# Designing a minibinder against a Kre9/Knh1-like domain

The target is a yeast cell wall synthesis Kre9/Knh1-like N-terminal domain-containing protein from the fungus Cylindrobasidium torrendii FP15055 ss-10. The sequence used here may be just one domain of it.

Target sequence: MKFSTTALLSFAAVASANWNSPAAGQDLKIGEKFTLDWTVARYFKESPGTITVLLSNGDFGAGKSATRLVDNLDYKEWAGSYNATYNTELTANPGYGGQAGAYQLVILETFNGYGSPAFEYYTLDVNLVN

The site centers on a target strand running through P117, A118, F119, E120 and Y121. Nearby are L108 and F111, the charged loop residues R42 and E46, and a short helical turn from F60 to A62.

The starting binder is a 64-residue minibinder: MKKKYDYSIEFYSPSTGETFEFRGSATAASEEEVVKQAKELLIKVLGLPASDIIKVISAEIKER

Predicted complex (target, then binder):
């Protein structure tokens, strides 16, 4: 079997990540800690790197402002199956003037994409509450 | 009318001398706007100088 199907999935592969925590639509209390537990499957010959986690007050892809929660977090485990797991506690900080409402939790992944640096981001809808 | 797109775009940055791939999604009126949004977001994410004239080497853009 050729990897033509893998190449097709690679084109549409922005959804190969798994948000173990938090859950989509979860309420996060402003100023309180929550657990991030996130897993990504990398395509053959790509290797995991670091993630930066942000909290955006709208559509991140459209350039809405975002507060950085952690920079360059290393993976916890990479067991040779092209999967990397990231786990940490973060604070639900909406940034200066941030209010309760609908936000996106954003993971910006920096990785080695076939011999050159590559970046990909992933979003999860969450609600910030008081 | 805006549509949702998934993209993988290979950029060259003259200020760093590096080529890199940026994968993401956008809501835009056209593929041209997707590339523009991706460039602007990438500059912010990487902290590149506003004067960096990054170039598109290749782009794969798919309407969702």
């Amino acid at each position: 079997m050729k990897f033509s199907t893998t190449a097709l999935l690679s084109f549409a592969a922005v959804a190969s990540a798994n948000w173990n925590s938090p859950a989509a639509g979860q309420d996060l209390k402003i100023g309180e800690k929550f657990t991030l537990d996130w897993t990504v499957a990398r395509y053959f010959k790509e290797s995991p790197g670091t993630i930066t986690v942000l909290l955006s007050n709208g559509d991140f892809g459209a350039g809405k402002s975002a507060t950085r929660l952690v920079d360059n977090l290393d993976y916890k485990e990479w067991a040779g199956s092209y999967n990397a797991t990231y786990n940490t506690e973060l604070t639900a900080n909406p940034g200066y003037g941030g209010q309760a409402g609908a936000y996106q939790l954003v993971i910006l992944e920096t990785f080695n994409g076939y011999g050159s640096p590559a970046f990909e981001y992933y979003t999860l809808d969450v609600n910030l509450v008081n | 009318m805006k549509k949702k797109y998934d993209y993988s775009i290979e950029f060259y940055s003259p200020s760093t001398g590096e080529t890199f791939e940026f994968r993401g999604s956008a809501t835009a009126a056209s593929e041209e706007e997707v590339v523009k949004q991706a460039k602007e977001l990438l500059i912010k994410v990487l902290g590149l100088p506003a004067s960096d004239i990054i170039k598109v080497i290749s782009a794969e853009i798919k309407e969702r």

Its second strand pairs with the target strand, while its helix lies against the target's F60, L108, F119 and Y121. All structures and binding effects here are model predictions, and experiments might show something different. Each candidate is made from the running best and compared with it.

## The binder's surface and strand pairing

The first candidate combines E40->Q and R64->Q, and predicted binding is essentially unchanged. Neither the helix position nor the terminal one holds a steady contact with the target before or after, which probably explains why their charges are dispensable. The starting design remains the running best.

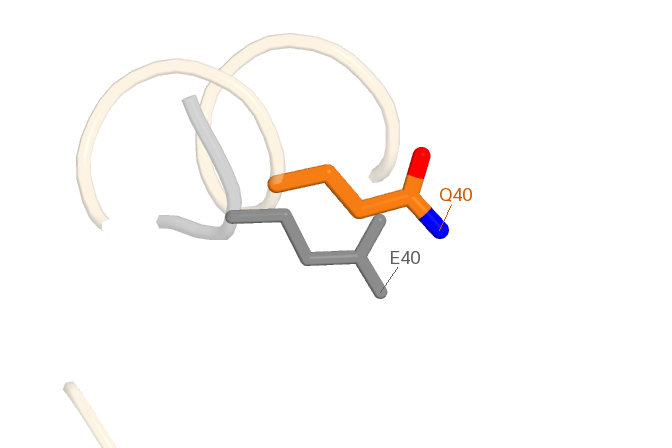
E40->Q, with no target residue near enough to draw; close-ups show the old side chain in gray, the new one in orange and target residues in blue. Here and below, any dashes link polar atoms that lie close in one sampled model; a bond that most other predictions lack is treated as absent in the text.

D6->Y, F20->W and T27->R together are predicted to be harmless, but bring no clear gain and are not kept. Tryptophan covers the target's P117 and F119 as phenylalanine did, and neither Y6 nor R27 engages the target. The binder's F11 and L42 now reach target F119, while its V45 moves from target L108 to F60.

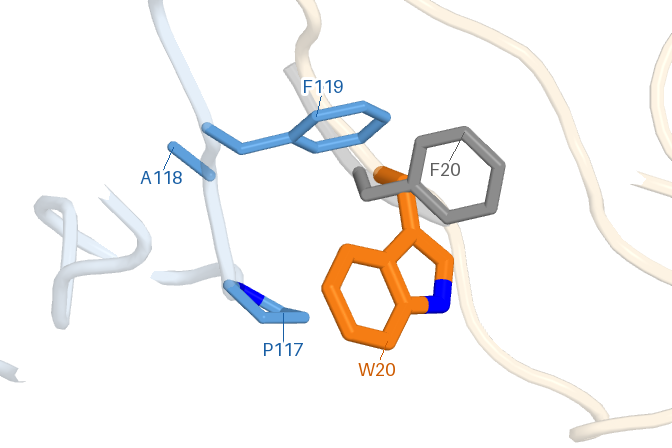
F20->W beside target P117, A118 and F119.

With S25->E, L41->Y and E60->L, predicted binding is sharply reduced. No reliable binding arrangement emerges, so the new contacts are unknown. The binder's L41 was nestled against target F60, G61 and Y121, where tyrosine may be too bulky. However, S25 had a backbone hydrogen bond to target Y121 and E60 lay against target F11, so any of the three could be responsible.

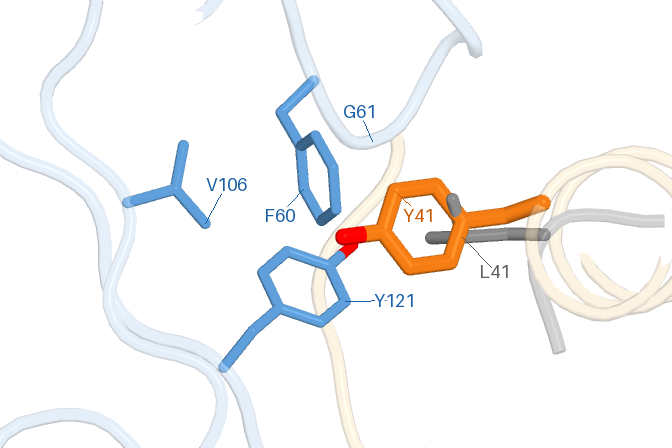
L41->Y, laid onto the earlier design's pose, with target F60, G61, V106 and Y121.

The combination of E21->Y, G24->E and K44->H is predicted to impair binding severely. Again, the binder cannot be placed with confidence. Its E21 paired with the backbone of target P117 and F119, G24 grazed target Y121, and K44 hydrogen-bonded to the backbone of target G63. One possibility is that a side chain at position 24 crowds the paired strands.

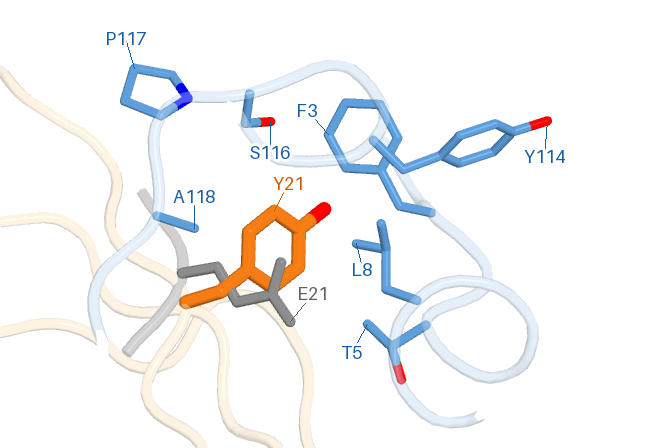
E21->Y with target F3, T5, L8, Y114, S116, P117 and A118.

T19->I with S25->P is predicted to improve binding greatly. The binder's I19 only skims target P117, but P25 retains the backbone hydrogen bond to target Y121 and adds packing against that residue. Proline offers a nonpolar ring and a stiffer backbone, both plausible advantages here, though the pair is not tested separately. The binder also shifts, letting R23 hydrogen-bond to the backbone of target A13 and Q37 rest on target A62. Both replacements enter the running best.

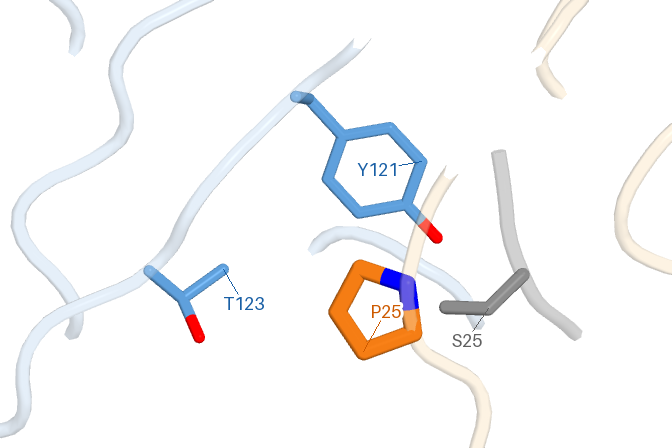
S25->P next to target Y121 and T123.

## The helix and the middle of the sheet

Q37->K alone is predicted to be very harmful. Glutamine packed against target A62, whereas lysine merely brushes G61 and A62. As the binder shifts, its L41 leaves target G61 and its R23 loses the bond to target A13. A positive charge may be a poor match for this small, uncharged turn.

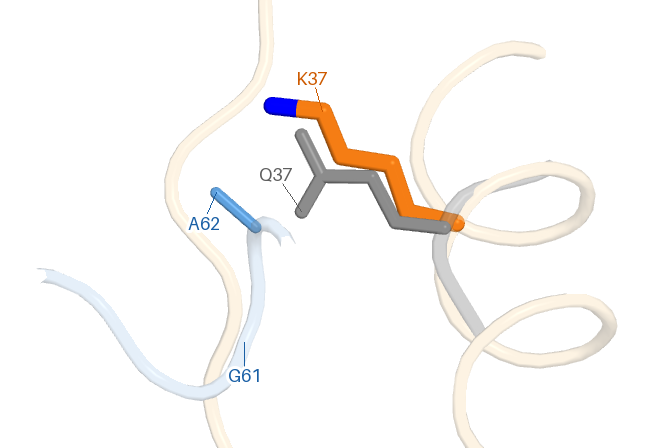
Q37->K near target G61 and A62.

Predicted binding is greatly reduced by R23->L with K44->Y, and the complex has no dependable geometry. The binder's R23 formed salt bridges with target E46 and E120 and lay against F111, despite the like charge of target R42 nearby. Leucine cannot pair with those acids, which is a likely cost, although K44's link to target G63 is replaced at the same time.

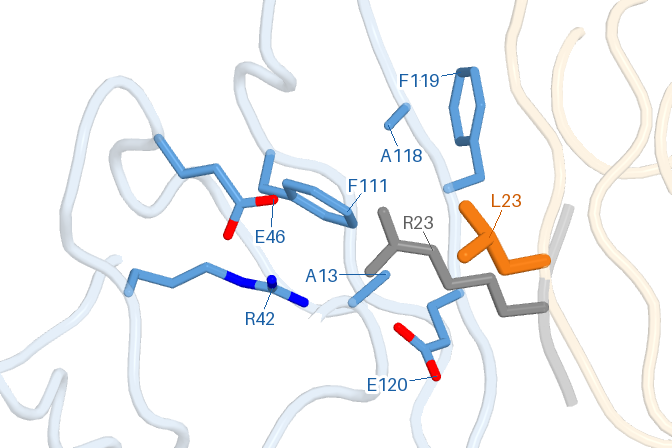
R23->L among target A13, R42, E46, F111, A118, F119 and E120.

Y7->D and E60->I are predicted to impair binding heavily, and they also leave the binder's placement uncertain. Its E60 has no steady contact in the running best, but Y7 hydrogen-bonds to target Y121. Aspartate is much shorter and puts a charge beside an aromatic surface, making it the likelier cause.

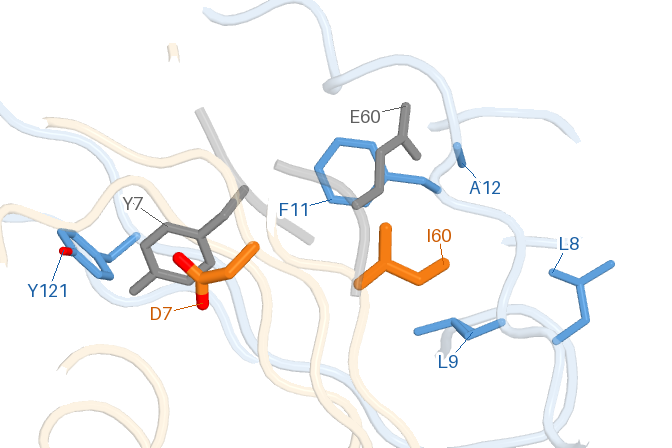
E60->I and Y7->D with target L8, L9, F11, A12 and Y121.

R23->K paired with K44->M is predicted to be strongly harmful. The binder's K23 preserves the backbone pairing and still sits near target R42, but loses the salt bridges to target E46 and E120 and the packing on F111. Positive charge alone may not be enough, since arginine's broad, flat tip can make bonds that lysine cannot. Meanwhile, M44 trades the hydrogen bond to target G63 for packing on F60, and binder L41 leaves target G61, so the blame cannot be assigned to position 23 alone.

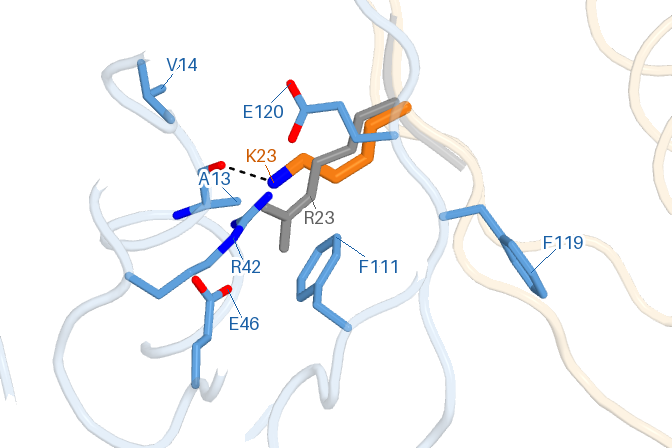
R23->K with target A13, V14, R42, E46, F111, F119 and E120.

## The strand end near target P117

F20->L is predicted to impair binding. Leucine touches target P117 as well as F119, but the binder shifts and loses its Y7 bond to target Y121, its R23 bond to target A13 and its Q37 contact with target A62. Since tryptophan was tolerated earlier, a large aromatic side chain may help seat the binder.

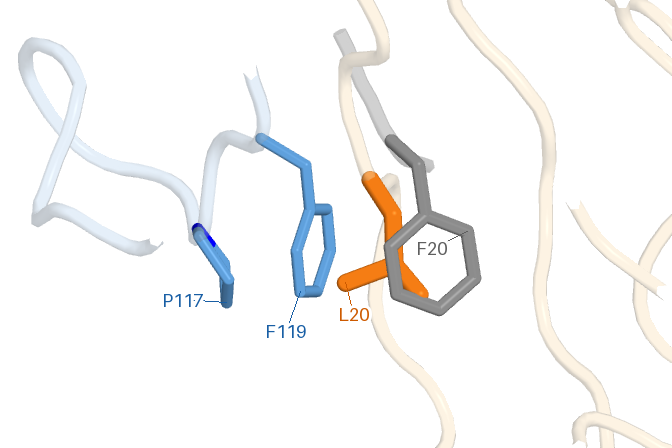
F20->L against target P117 and F119.

Predicted binding is improved by E18->Y. Neither side chain makes a steady target contact, so the effect appears indirect and its cause is unclear. In the shifted complex, the binder's L42 and V45 pack against target F119 and its Y7 against target Y121, while R23 gives up the bond to target A13. Y18 joins the running best.

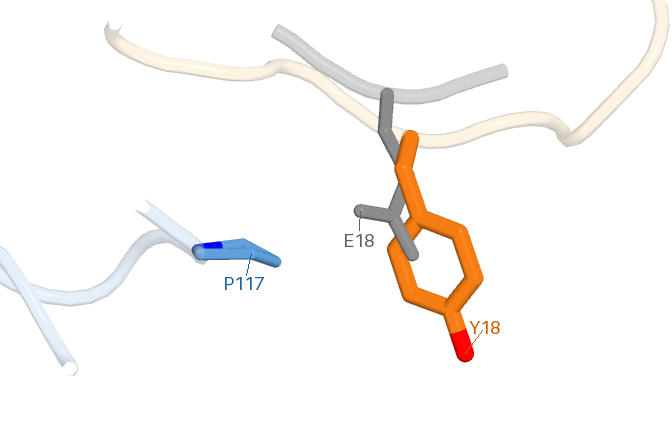
E18->Y near target P117.

## The helical turn and the aromatic patch

Q37->F is predicted to impair binding substantially. The ring reaches target F60, G61 and Y121, and the binder's T27 gains contacts with target D59, G61 and A62. But the binder shifts, its Y7 loses hold of target Y121, and its E21 unpairs from target P117. In this setting, the new packing seems to come at the expense of existing contacts.

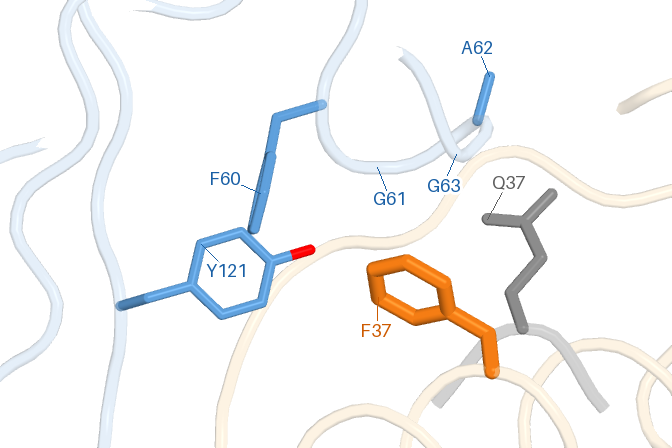
Q37->F with target F60, G61, A62, G63 and Y121.

When Q37->F comes with A26->V, predicted binding is again far below the running best. The binder's A26 had no steady target contact, and no trustworthy complex is available to show what valine does. It evidently does not offset the cost of the phenylalanine.

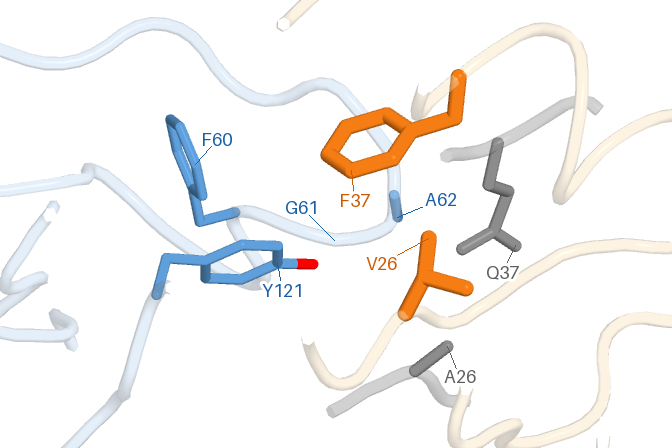
Q37->F and A26->V near target F60, G61, A62 and Y121.

F22->L, Q37->F and V45->I together are predicted to be helpful. The binder's L22 still packs on target F119 and Y121, and I45 on target L108 and F119. F37 now rests on target G61, which binder L41 vacates. T27 again hydrogen-bonds to target D59, pairs with the G61 backbone and lies against A62. Binder E21 loses target P117 and A118, but this time Y7 stays on target Y121.

A smaller residue at position 22 may make room for the ring at 37, although the contribution of I45 cannot be separated. A replacement that is costly alone can thus belong to a favorable combination, and all three pass into the running best.

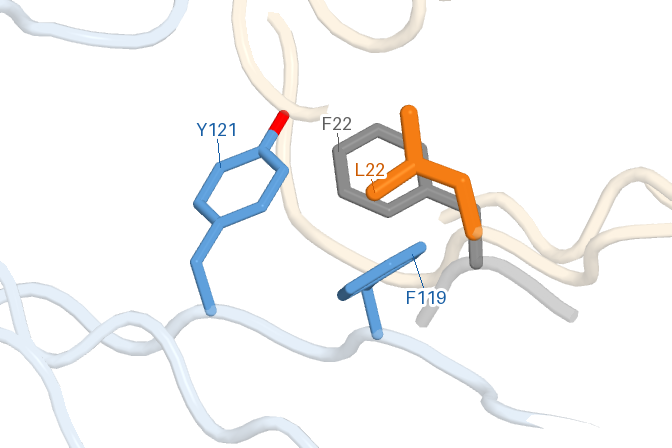
F22->L against target F119 and Y121.

E31->Q leaves predicted binding about the same. This helix position has no steady target contact with either side chain. The binder shifts and its F37 also touches target G63, but the replacement is not carried forward.

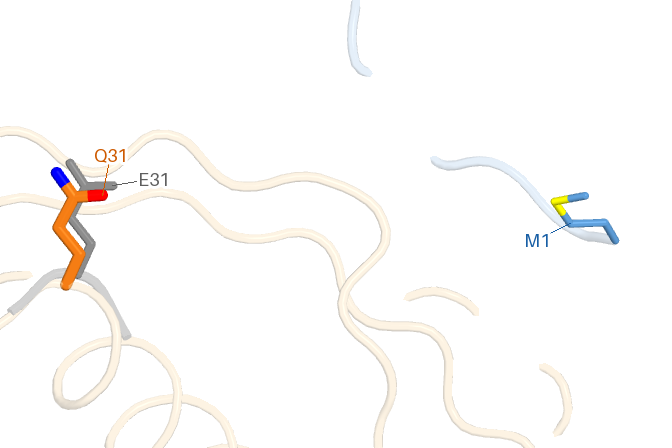
E31->Q with target M1.

E21->I, A26->V and T27->S are jointly predicted to be harmful. The binder's I21 restores the contacts with target P117 and A118, and V26 packs on target G61 and A62. However, S27 retains only a backbone hydrogen bond to target D59, losing threonine's G61 pairing and A62 packing, and binder R23 leaves target F111. Those losses may outweigh the gains.

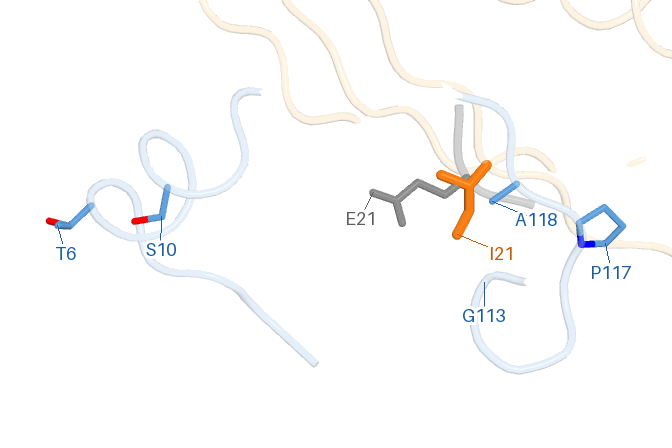
E21->I with target T6, S10, G113, P117 and A118.

S8->P, G24->L and E31->A are predicted to impair binding drastically, with no convincing fit to the target. Of these binder positions, only G24 touched the target, lightly, at Y121. Proline could disrupt the binder's first strand, or leucine could crowd the interface. Both candidates that replace G24 fare very poorly, though neither isolates it.

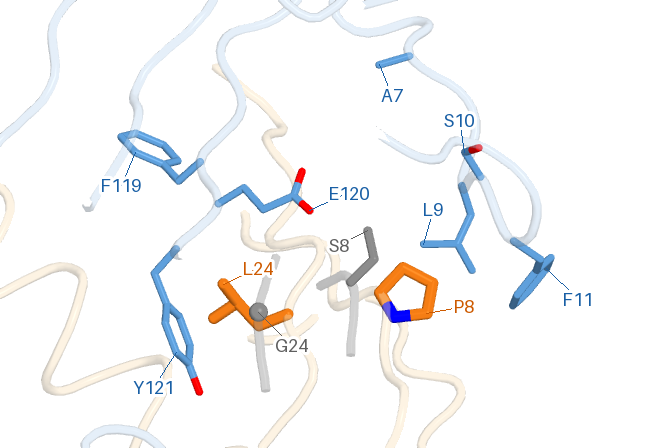
G24->L and S8->P with target A7, L9, S10, F11, F119, E120 and Y121.

With S8->N and F37->W, predicted binding is reduced. Binder position 8 remains out of contact, while tryptophan spreads across target F60, G61 and G63. Broader contact brings no benefit here, and the contacts alone do not explain the decline.

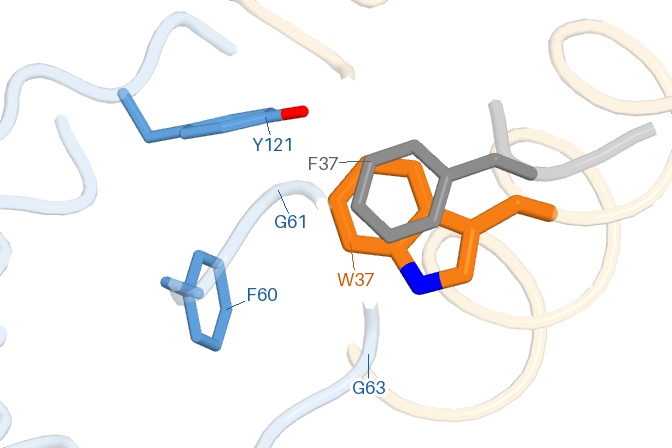
F37->W beside target F60, G61, G63 and Y121.

## What this target wants from a binder

The best design carries E18->Y, T19->I, F22->L, S25->P, Q37->F and V45->I. Its interface is modelled with confidence, and its predicted binding is greatly improved over the start.

Final sequence: MKKKYDYSIEFYSPSTGYIFELRGPATAASEEEVVKFAKELLIKILGLPASDIIKVISAEIKER

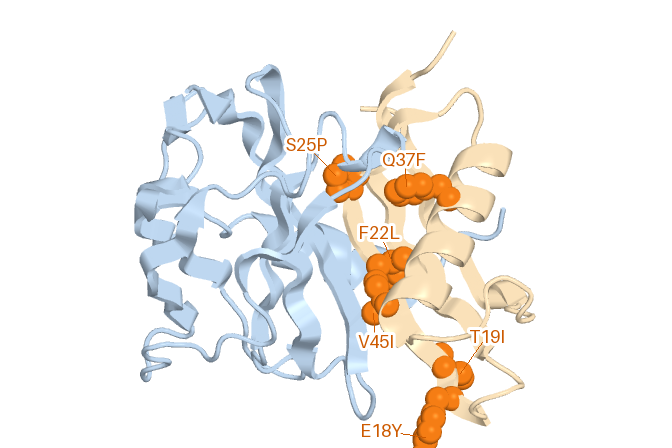
The whole final complex, with the target in pale blue, the binder in pale orange and side chains that differ from the start as orange spheres.

The predictions favor a binder strand that pairs with target F119 and Y121 through positions 21 and 23. Arginine is preferred at 23, where it forms salt bridges with target E46 and E120. Around the pairing, they favor nonpolar cover: an aromatic residue at binder position 20, with L22, L42, I45 and L46, on target F119, and binder Y7, P25 and L41 on target Y121.

At the target's helical turn, the favored arrangement has binder T27 bonding to D59 and G61, with F37 beside it. That phenylalanine is favored only in the company of L22 and I45. Tyrosine at binder position 18 also helps in the predictions, without a steady contact of its own.

The clearest things to avoid are lysine at binder position 37, phenylalanine there without its companions, and leucine at 20. Evidence from combined replacements also argues for leaving the binder's Y7, R23, G24, L41 and K44 alone. Its positions 31, 40 and 64, which have no steady target contact, accept glutamine with little predicted effect.